The starting design is a 75-residue helical minibinder that lays its second and third helices against a mostly helical patch of its target, Mini-ribonuclease 3.

Target sequence: MDLHELDLILGGEGEVDPKEISPLGLAYIGDAVYEMFVRLTVLTDGNAPVNRLHKKAKDLVNAKAQAQMYFRIAEELTEEEASVFRRGRNAKSFTTPKNADLMDYRHATGLEALFGYLYLKGEKQRAISLFSLGMADIIKK

Starting binder: HMSREELVARIEKLFADFDEYIEKGEAPEAQDAINQIMDLAEGLKMLGDDPATKRAYKATAARIQENEAILDKLQ

Modelled complex:
């Protein structure tokens, strides 16, 4: 199933306006979008038993990894994209992951808000381009 | 591009700017200062794991949290 097929399902009735979604709501969707990109990366990097794929994915979706991803792509963000990221980073959460540095968690939430925003706005190629840029150093050499 | 010393100096100026904005009741400007400090703090974290850099990062992160609490009371 490709992203085009997912768009057909989501775009059936009424369009969601990303500007009306709270930063934590954007991060809620972005968590799933980012996880899908990571899982596709891990799967295509090499076949392995599912439990190893799960561990590899967790190493790339944790708060520290997401914060580092943001740093790698930060200079490529437009002003609009950077604003969305900051809204997510500044959003207050009542649940903080026990095993994550608070600053890493906040940057991860900002990154997820950005990816949720881009996905819901229909800029999936932009989201993939930013993800690929940030992943180039991890996958390489 | 920026050294640890340059990052720390810029961060200290932004904390001072934050204090001034709080005294004037300028919440959007205080928030912008915190945003810039957070970006610079990530720069510190990415410089490396040496003790001096880690100490600077941890101190900055703690002050960010304290200043955010102050800003919350203004709003």
């Amino acid at each position: 199933m490709d992203l085009h097929e997912l768009d057909l399902i989501l775009g059936g009735e009424g369009e969601v306006d990303p500007k009306e979604i709270s930063p934590l709501g954007l991060a809620y969707i972005g968590d799933a979008v980012y996880e899908m990109f990571v899982r596709l990366t891990v799967l295509t990097d090499g076949n392995a038993p599912v439990n190893r794929l799960h561990k590899k994915a967790k190493d790339l979706v944790n708060a520290k990894a997401q914060a580092q991803m943001y740093f790698r792509i930060a200079e490529e963000l437009t002003e609009e994209e950077a604003s969305v990221f900051r809204r997510g980073r500044n959003a207050k959460s009542f649940t903080t992951p026990k095993n994550a540095d608070l600053m890493d968690y906040r940057h991860a939430t900002g990154l997820e808000a950005l990816f949720g925003y881009l996905y819901l706005k229909g800029e999936k190629q932009r989201a993939i381009s930013l993800f690929s840029l940030g992943m180039a150093d991890i996958i390489k050499k | 591009h920026m050294s640890r010393e340059e990052l720390v100096a810029r961060i200290e100026k932004l904390f001072a700017d934050f204090d001034e904005y709080i005294e004037k009741g300028e919440a959007p400007e205080a928030q912008d200062a915190i945003n810039q400090i957070m970006d610079l703090a990530e720069g510190l974290k990415m410089l490396g794991d040496d003790p001096a850099t880690k100490r600077a990062y941890k101190a900055t992160a703690a002050r960010i949290q304290e200043n955010e609490a102050i800003l919350d009371k203004l709003q």

Every structure and outcome here comes from computation, with no affinity measured in a lab.

On binder helix 2, M38 rests against the target's R89, M103 and R106, while N35 hydrogen-bonds to R89 and N90. Binder D39 and K45 form salt bridges with target R89 and D104, respectively, and binder E42 and M46 touch target F71. On helix 3, Y57, I64 and Q65 cover the target's L102 and M103, while E68 and D72 pair with its R106 and K92. Each mutation is made on the current lead, the best design so far.

## Design 1: M38→D

Would M38→D change how the binder holds the target?

Result: Yes, it is predicted to bind more weakly.

Binder M38 lies against target M103 and two arginines, R89 and R106. With aspartate there, no reliable bound arrangement emerges. A negative charge might seem to suit the arginines, but this short, polar side chain probably cannot replace methionine's hydrophobic packing.

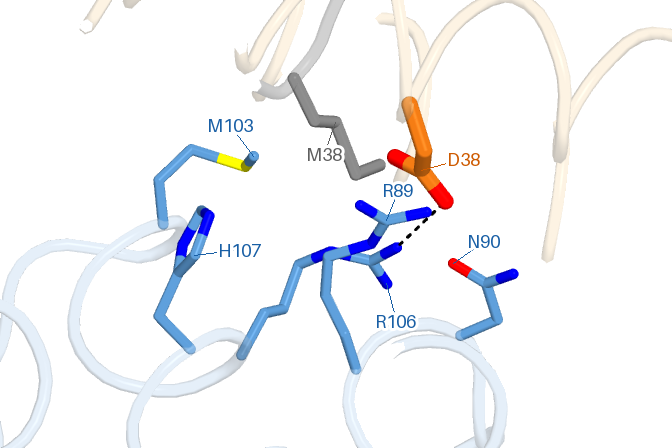
M38→D, with the old side chain in gray, the new one in orange, and target R89, N90, M103, R106 and H107 in blue. These views use one predicted model apiece and draw its polar contacts as dashes; the description keeps to bonds found in a majority of the models.

## Design 2: D39→V

What is the verdict on D39→V?

Result: Detrimental to predicted binding.

Binder D39 forms a salt bridge with target R89, which uncharged valine cannot do. The variant's placement on the target becomes uncertain, suggesting that this charge pair helps locate helix 2.

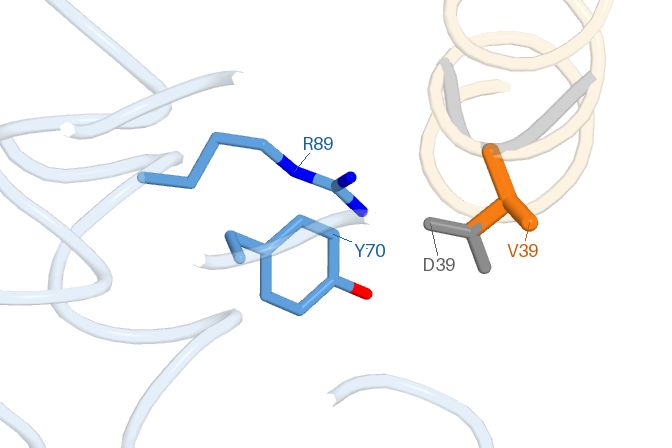
D39→V near target Y70 and R89, with the variant laid onto the earlier design's pose.

## Design 3: D39→P

Would D39→P disrupt binding?

Result: Yes, binding is expected to suffer.

Proline also removes the charge that pairs with target R89, and again the binder finds no convincing fit. It may distort helix 2 as well, since it lacks a backbone NH, but the missing charge is the simplest explanation for both substitutions.

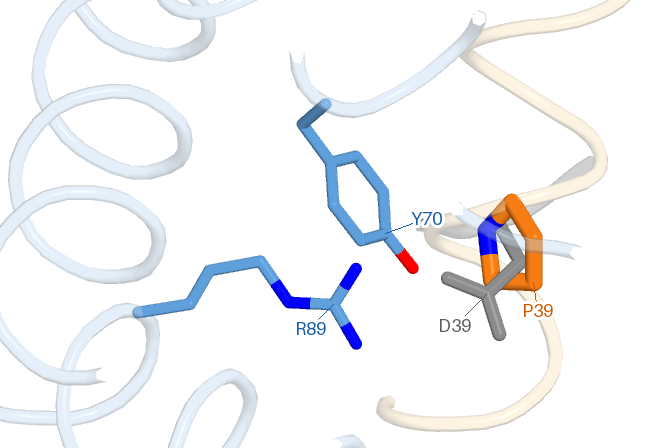
D39→P overlaid on the earlier design's pose, beside target Y70 and R89.

## Design 4: M38→Q

Would M38→Q bind any differently from the current lead?

Result: Yes, more weakly, according to the prediction.

Glutamine is close to methionine in length, yet the packing against target R89, M103 and R106 gives way to an uncertain docking. Reach alone seems insufficient when the tip is polar. The starting design remains the current lead.

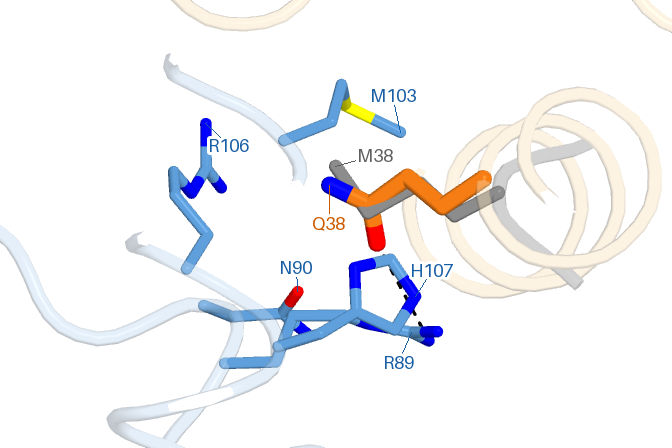
M38→Q among target R89, N90, M103, R106 and H107.

## Design 5: K45→Y

How does K45→Y fare?

Result: Beneficial, with a large predicted gain. This becomes the current lead.

Binder position 45 trades a salt bridge with target D104 for packing against target F71, and the whole binder shifts. Binder Q31 and E42 gain hydrogen bonds to target K92 and Y70, respectively, and E42 no longer sits near the like charge of target D104. Binder N35 now rests against target N90 without its former hydrogen bond. The benefit may come from the new seating once lysine is gone, more than from the aromatic ring itself.

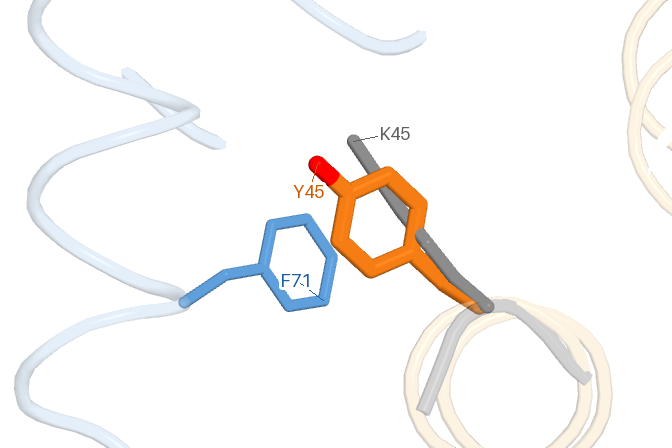
K45→Y beside target F71, with the old binder laid onto the new pose.

## Design 6: A61→F

Would A61→F interfere with binding?

Result: Yes, predicted binding is severely weakened.

Binder A61, on helix 3, sits against target M103. Phenylalanine keeps that contact and reaches target H107, but binder I64 loses touch with M103. The ring probably crowds a place where a small side chain lets the helix lie close.

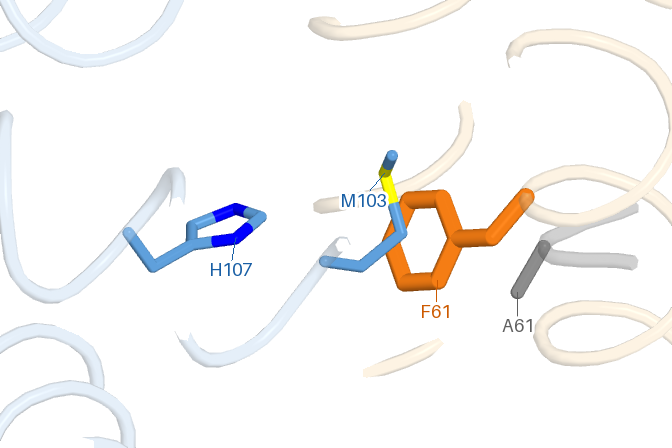
A61→F next to target M103 and H107.

## Design 7: E42→D

Would E42→D alter the binder's grip on the target?

Result: Yes, it is predicted to bind more strongly. The current lead now carries Y45 and D42.

Aspartate keeps glutamate's salt bridge with target R89, its hydrogen bond to H107 and its packing against F71 and H107. It gives up the contacts with target Y70 and the packing against R89. Those losses do not explain a gain, though a shorter acid may hold the remaining partners with less flexibility to surrender.

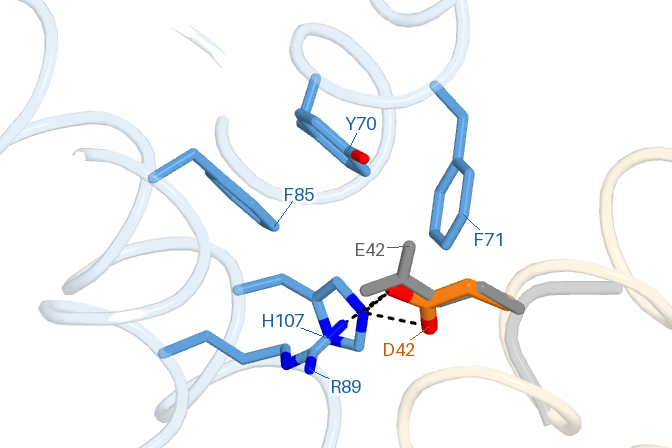
E42→D amid target Y70, F71, F85, R89 and H107.

## Design 8: I64→R

What is the verdict on I64→R?

Result: Strongly detrimental in the prediction.

Binder I64 touches target M103. Arginine loses that contact and brings a positive charge close to target R106, while binder E68 slips off target L102. Repulsion between the arginines is the likely culprit.

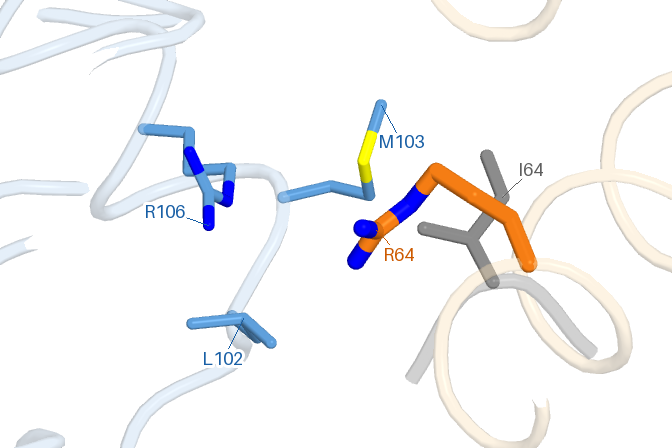
I64→R facing target L102, M103 and R106.

## Design 9: K54→Q

Would K54→Q disrupt binding?

Result: No, modelled binding looks undisturbed.

Neither lysine nor glutamine makes a lasting target contact from this spot on binder helix 3, so the charge appears to matter little. The current lead keeps K54.

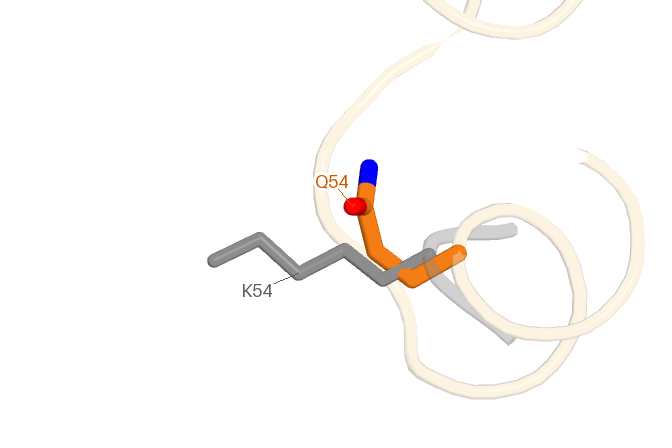
K54→Q, with no target residue close enough to draw.

## Design 10: N67→D

Would N67→D bind any differently from the current lead?

Result: No, the prediction is essentially the same.

Binder position 67, also on helix 3, has no consistent target partner before or after. The added negative charge presumably has nothing to pair with, and the mutation is not kept.

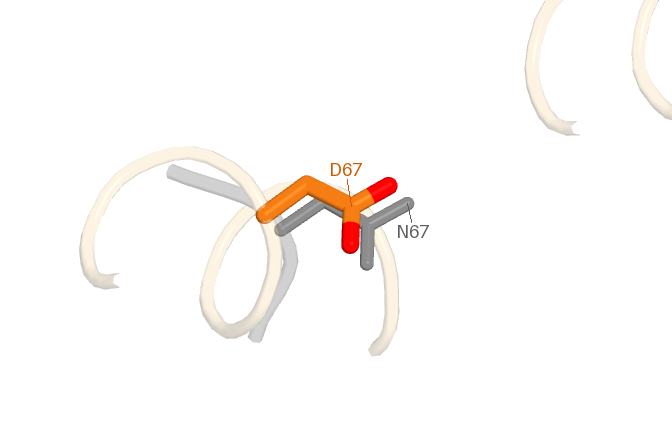
N67→D, with no target residue within drawing distance.

## Design 11: Y45→E

How does Y45→E fare?

Result: Neutral for predicted binding.

Glutamate lies against target F71 as tyrosine does, presumably using its carbon stem. An aromatic ring therefore seems unnecessary here, at least with binder D42 present. That supports the idea that the earlier gain owes much to replacing lysine. The current lead retains Y45.

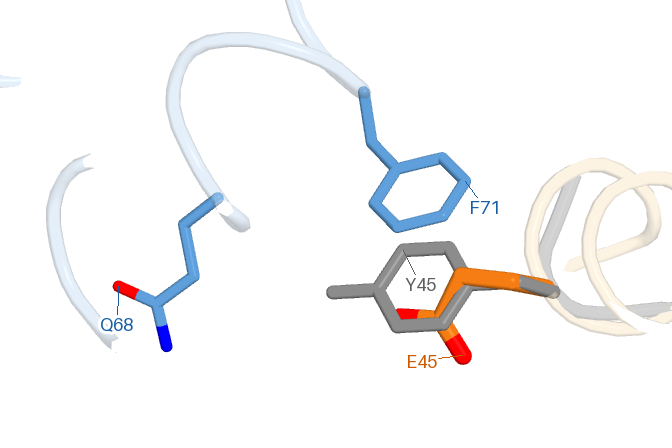
Y45→E beside target Q68 and F71.

## Design 12: I64→A

Would I64→A upset binding?

Result: No, computed binding holds about steady.

Alanine gives up isoleucine's contact with target M103, and binder E68 loses its packing against target L102. Both contacts also vanish with I64→R, so arginine's charge or bulk looks more responsible for that penalty than the lost packing. I64 stays.

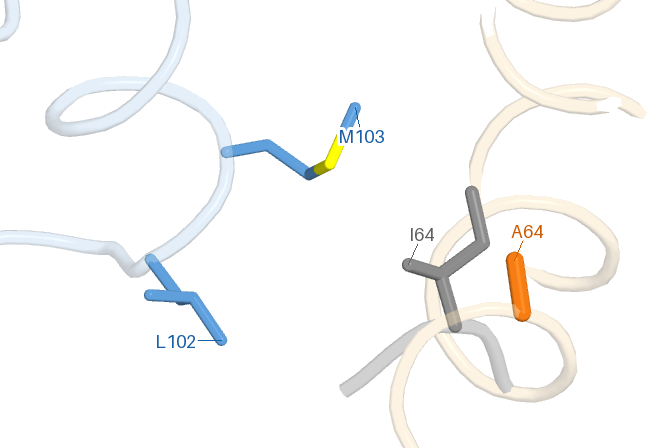
I64→A opposite target L102 and M103.

## Design 13: Q65→E

Would Q65→E change how well the binder holds on?

Result: No, essentially no difference is predicted.

Glutamine and glutamate have nearly the same shape, and both lean on target L102 from binder helix 3. That contact seems indifferent to the added charge. The current lead is unchanged.

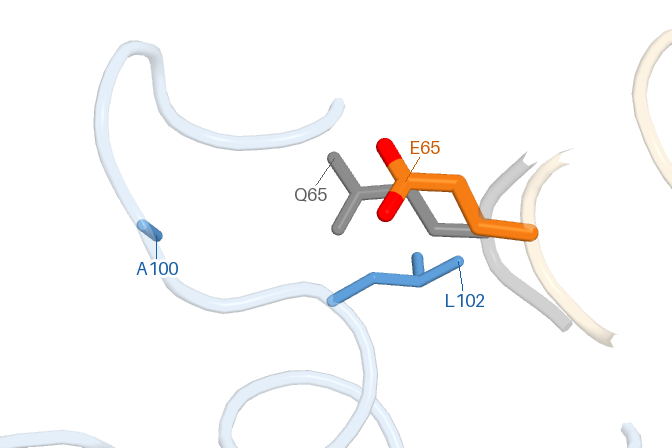
Q65→E near target A100 and L102.

## Design 14: M46→F

What is the verdict on M46→F?

Result: Detrimental, with weaker binding expected.

Binder M46, on helix 2, touches target F71 and E75. Phenylalanine touches F71 and A74 instead, and binder E68 loses contact with target L102. A rigid ring may follow this surface less well than flexible methionine does, so being hydrophobic is apparently not enough.

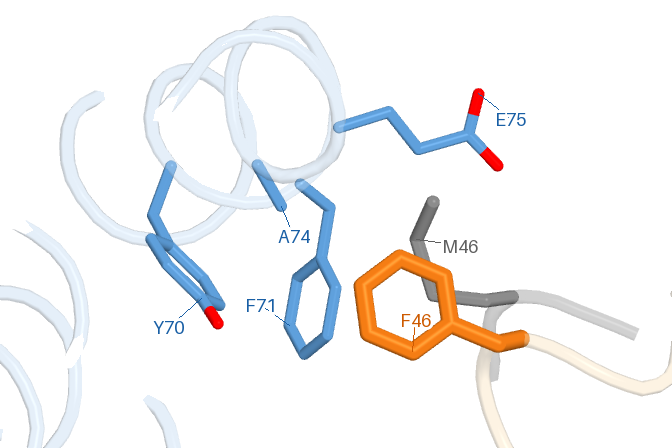
M46→F alongside target Y70, F71, A74 and E75.

## Design 15: M38→W

Would M38→W disrupt binding?

Result: Yes, predicted binding drops sharply.

Tryptophan keeps methionine's contacts with target R89, M103 and R106 and adds H107. On helix 3, however, binder I64 and E68 lose their packing against target M103 and L102. The bulky ring may wedge the surfaces apart. As with A61→F, touching more of the target need not mean fitting it better.

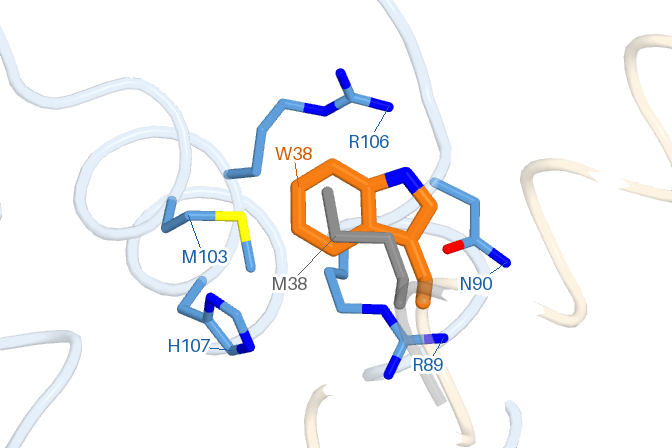
M38→W surrounded by target R89, N90, M103, R106 and H107.

## Design 16: I64→V

Would I64→V bind any differently from the current lead?

Result: No, it is expected to bind about as well.

Where isoleucine rests against target M103, the shorter valine only grazes target L102. Like alanine, it suggests that this position tolerates smaller nonpolar side chains. The mutation is not carried forward.

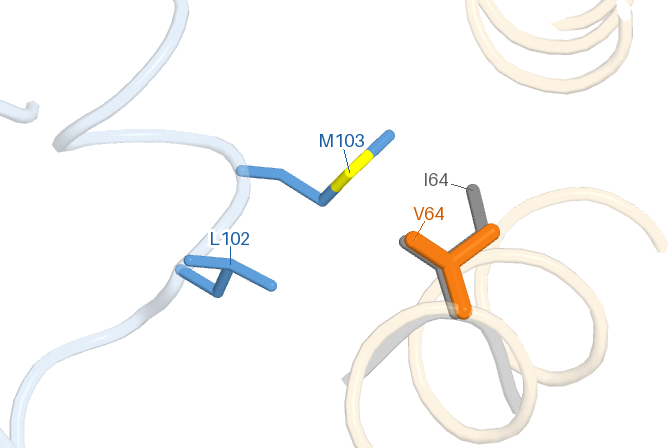
I64→V near target L102 and M103.

## Design 17: A16→V

How does A16→V fare?

Result: Neutral in the prediction.

Position 16 is on binder helix 1, where neither residue keeps up any contact with the target. Binder E68 loses its packing against target L102, with no obvious cause or apparent cost. A16 stays.

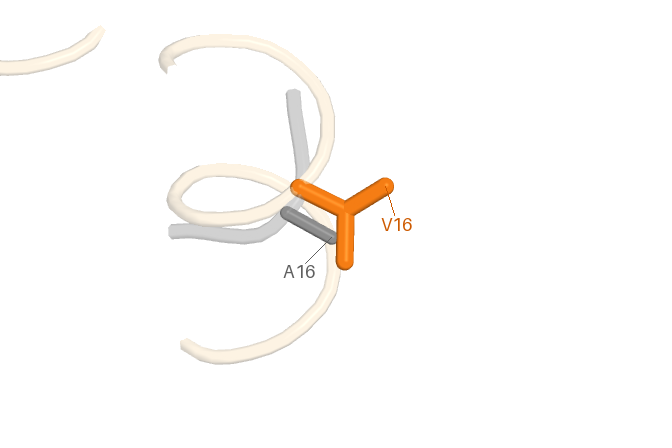
A16→V, with no target residue near enough to show.

## The overall best design

The best design carries K45→Y and E42→D. It is predicted to bind far better than the start, and its interface is modelled with confidence.

Final binder: HMSREELVARIEKLFADFDEYIEKGEAPEAQDAINQIMDLADGLYMLGDDPATKRAYKATAARIQENEAILDKLQ

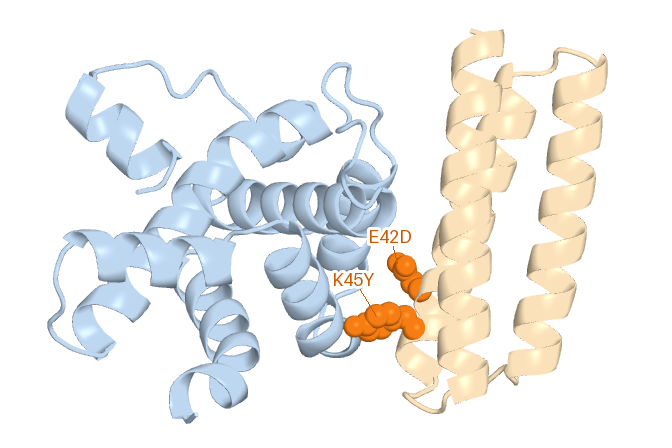
The whole final complex, with the target in pale blue, the binder in pale orange, and the changed side chains, D42 and Y45, as orange spheres.

## What this target wants

The predictions favor a closely fitted nonpolar center around target M103, with flexible methionine at binder position 38 and small alanine at 61. Beside it, they favor acids facing target R89: aspartate at 39, and aspartate over glutamate at 42, where it also hydrogen-bonds to target H107. Against target F71, they prefer methionine to phenylalanine at 46 and tyrosine to lysine at 45, where glutamate does about as well as tyrosine.

Binder Q31, N35, Y57, E68 and D72 complete the modelled interface, though no mutation tests their importance. Position 64 accepts smaller nonpolar residues, 65 accepts glutamate, and the changes tried away from the interface, at 16, 54 and 67, make little difference.

The predictions argue against polar replacements at binder position 38, large rings at 38, 46 or 61, removing the acid at 39, and placing a positive charge at 64, next to target R106.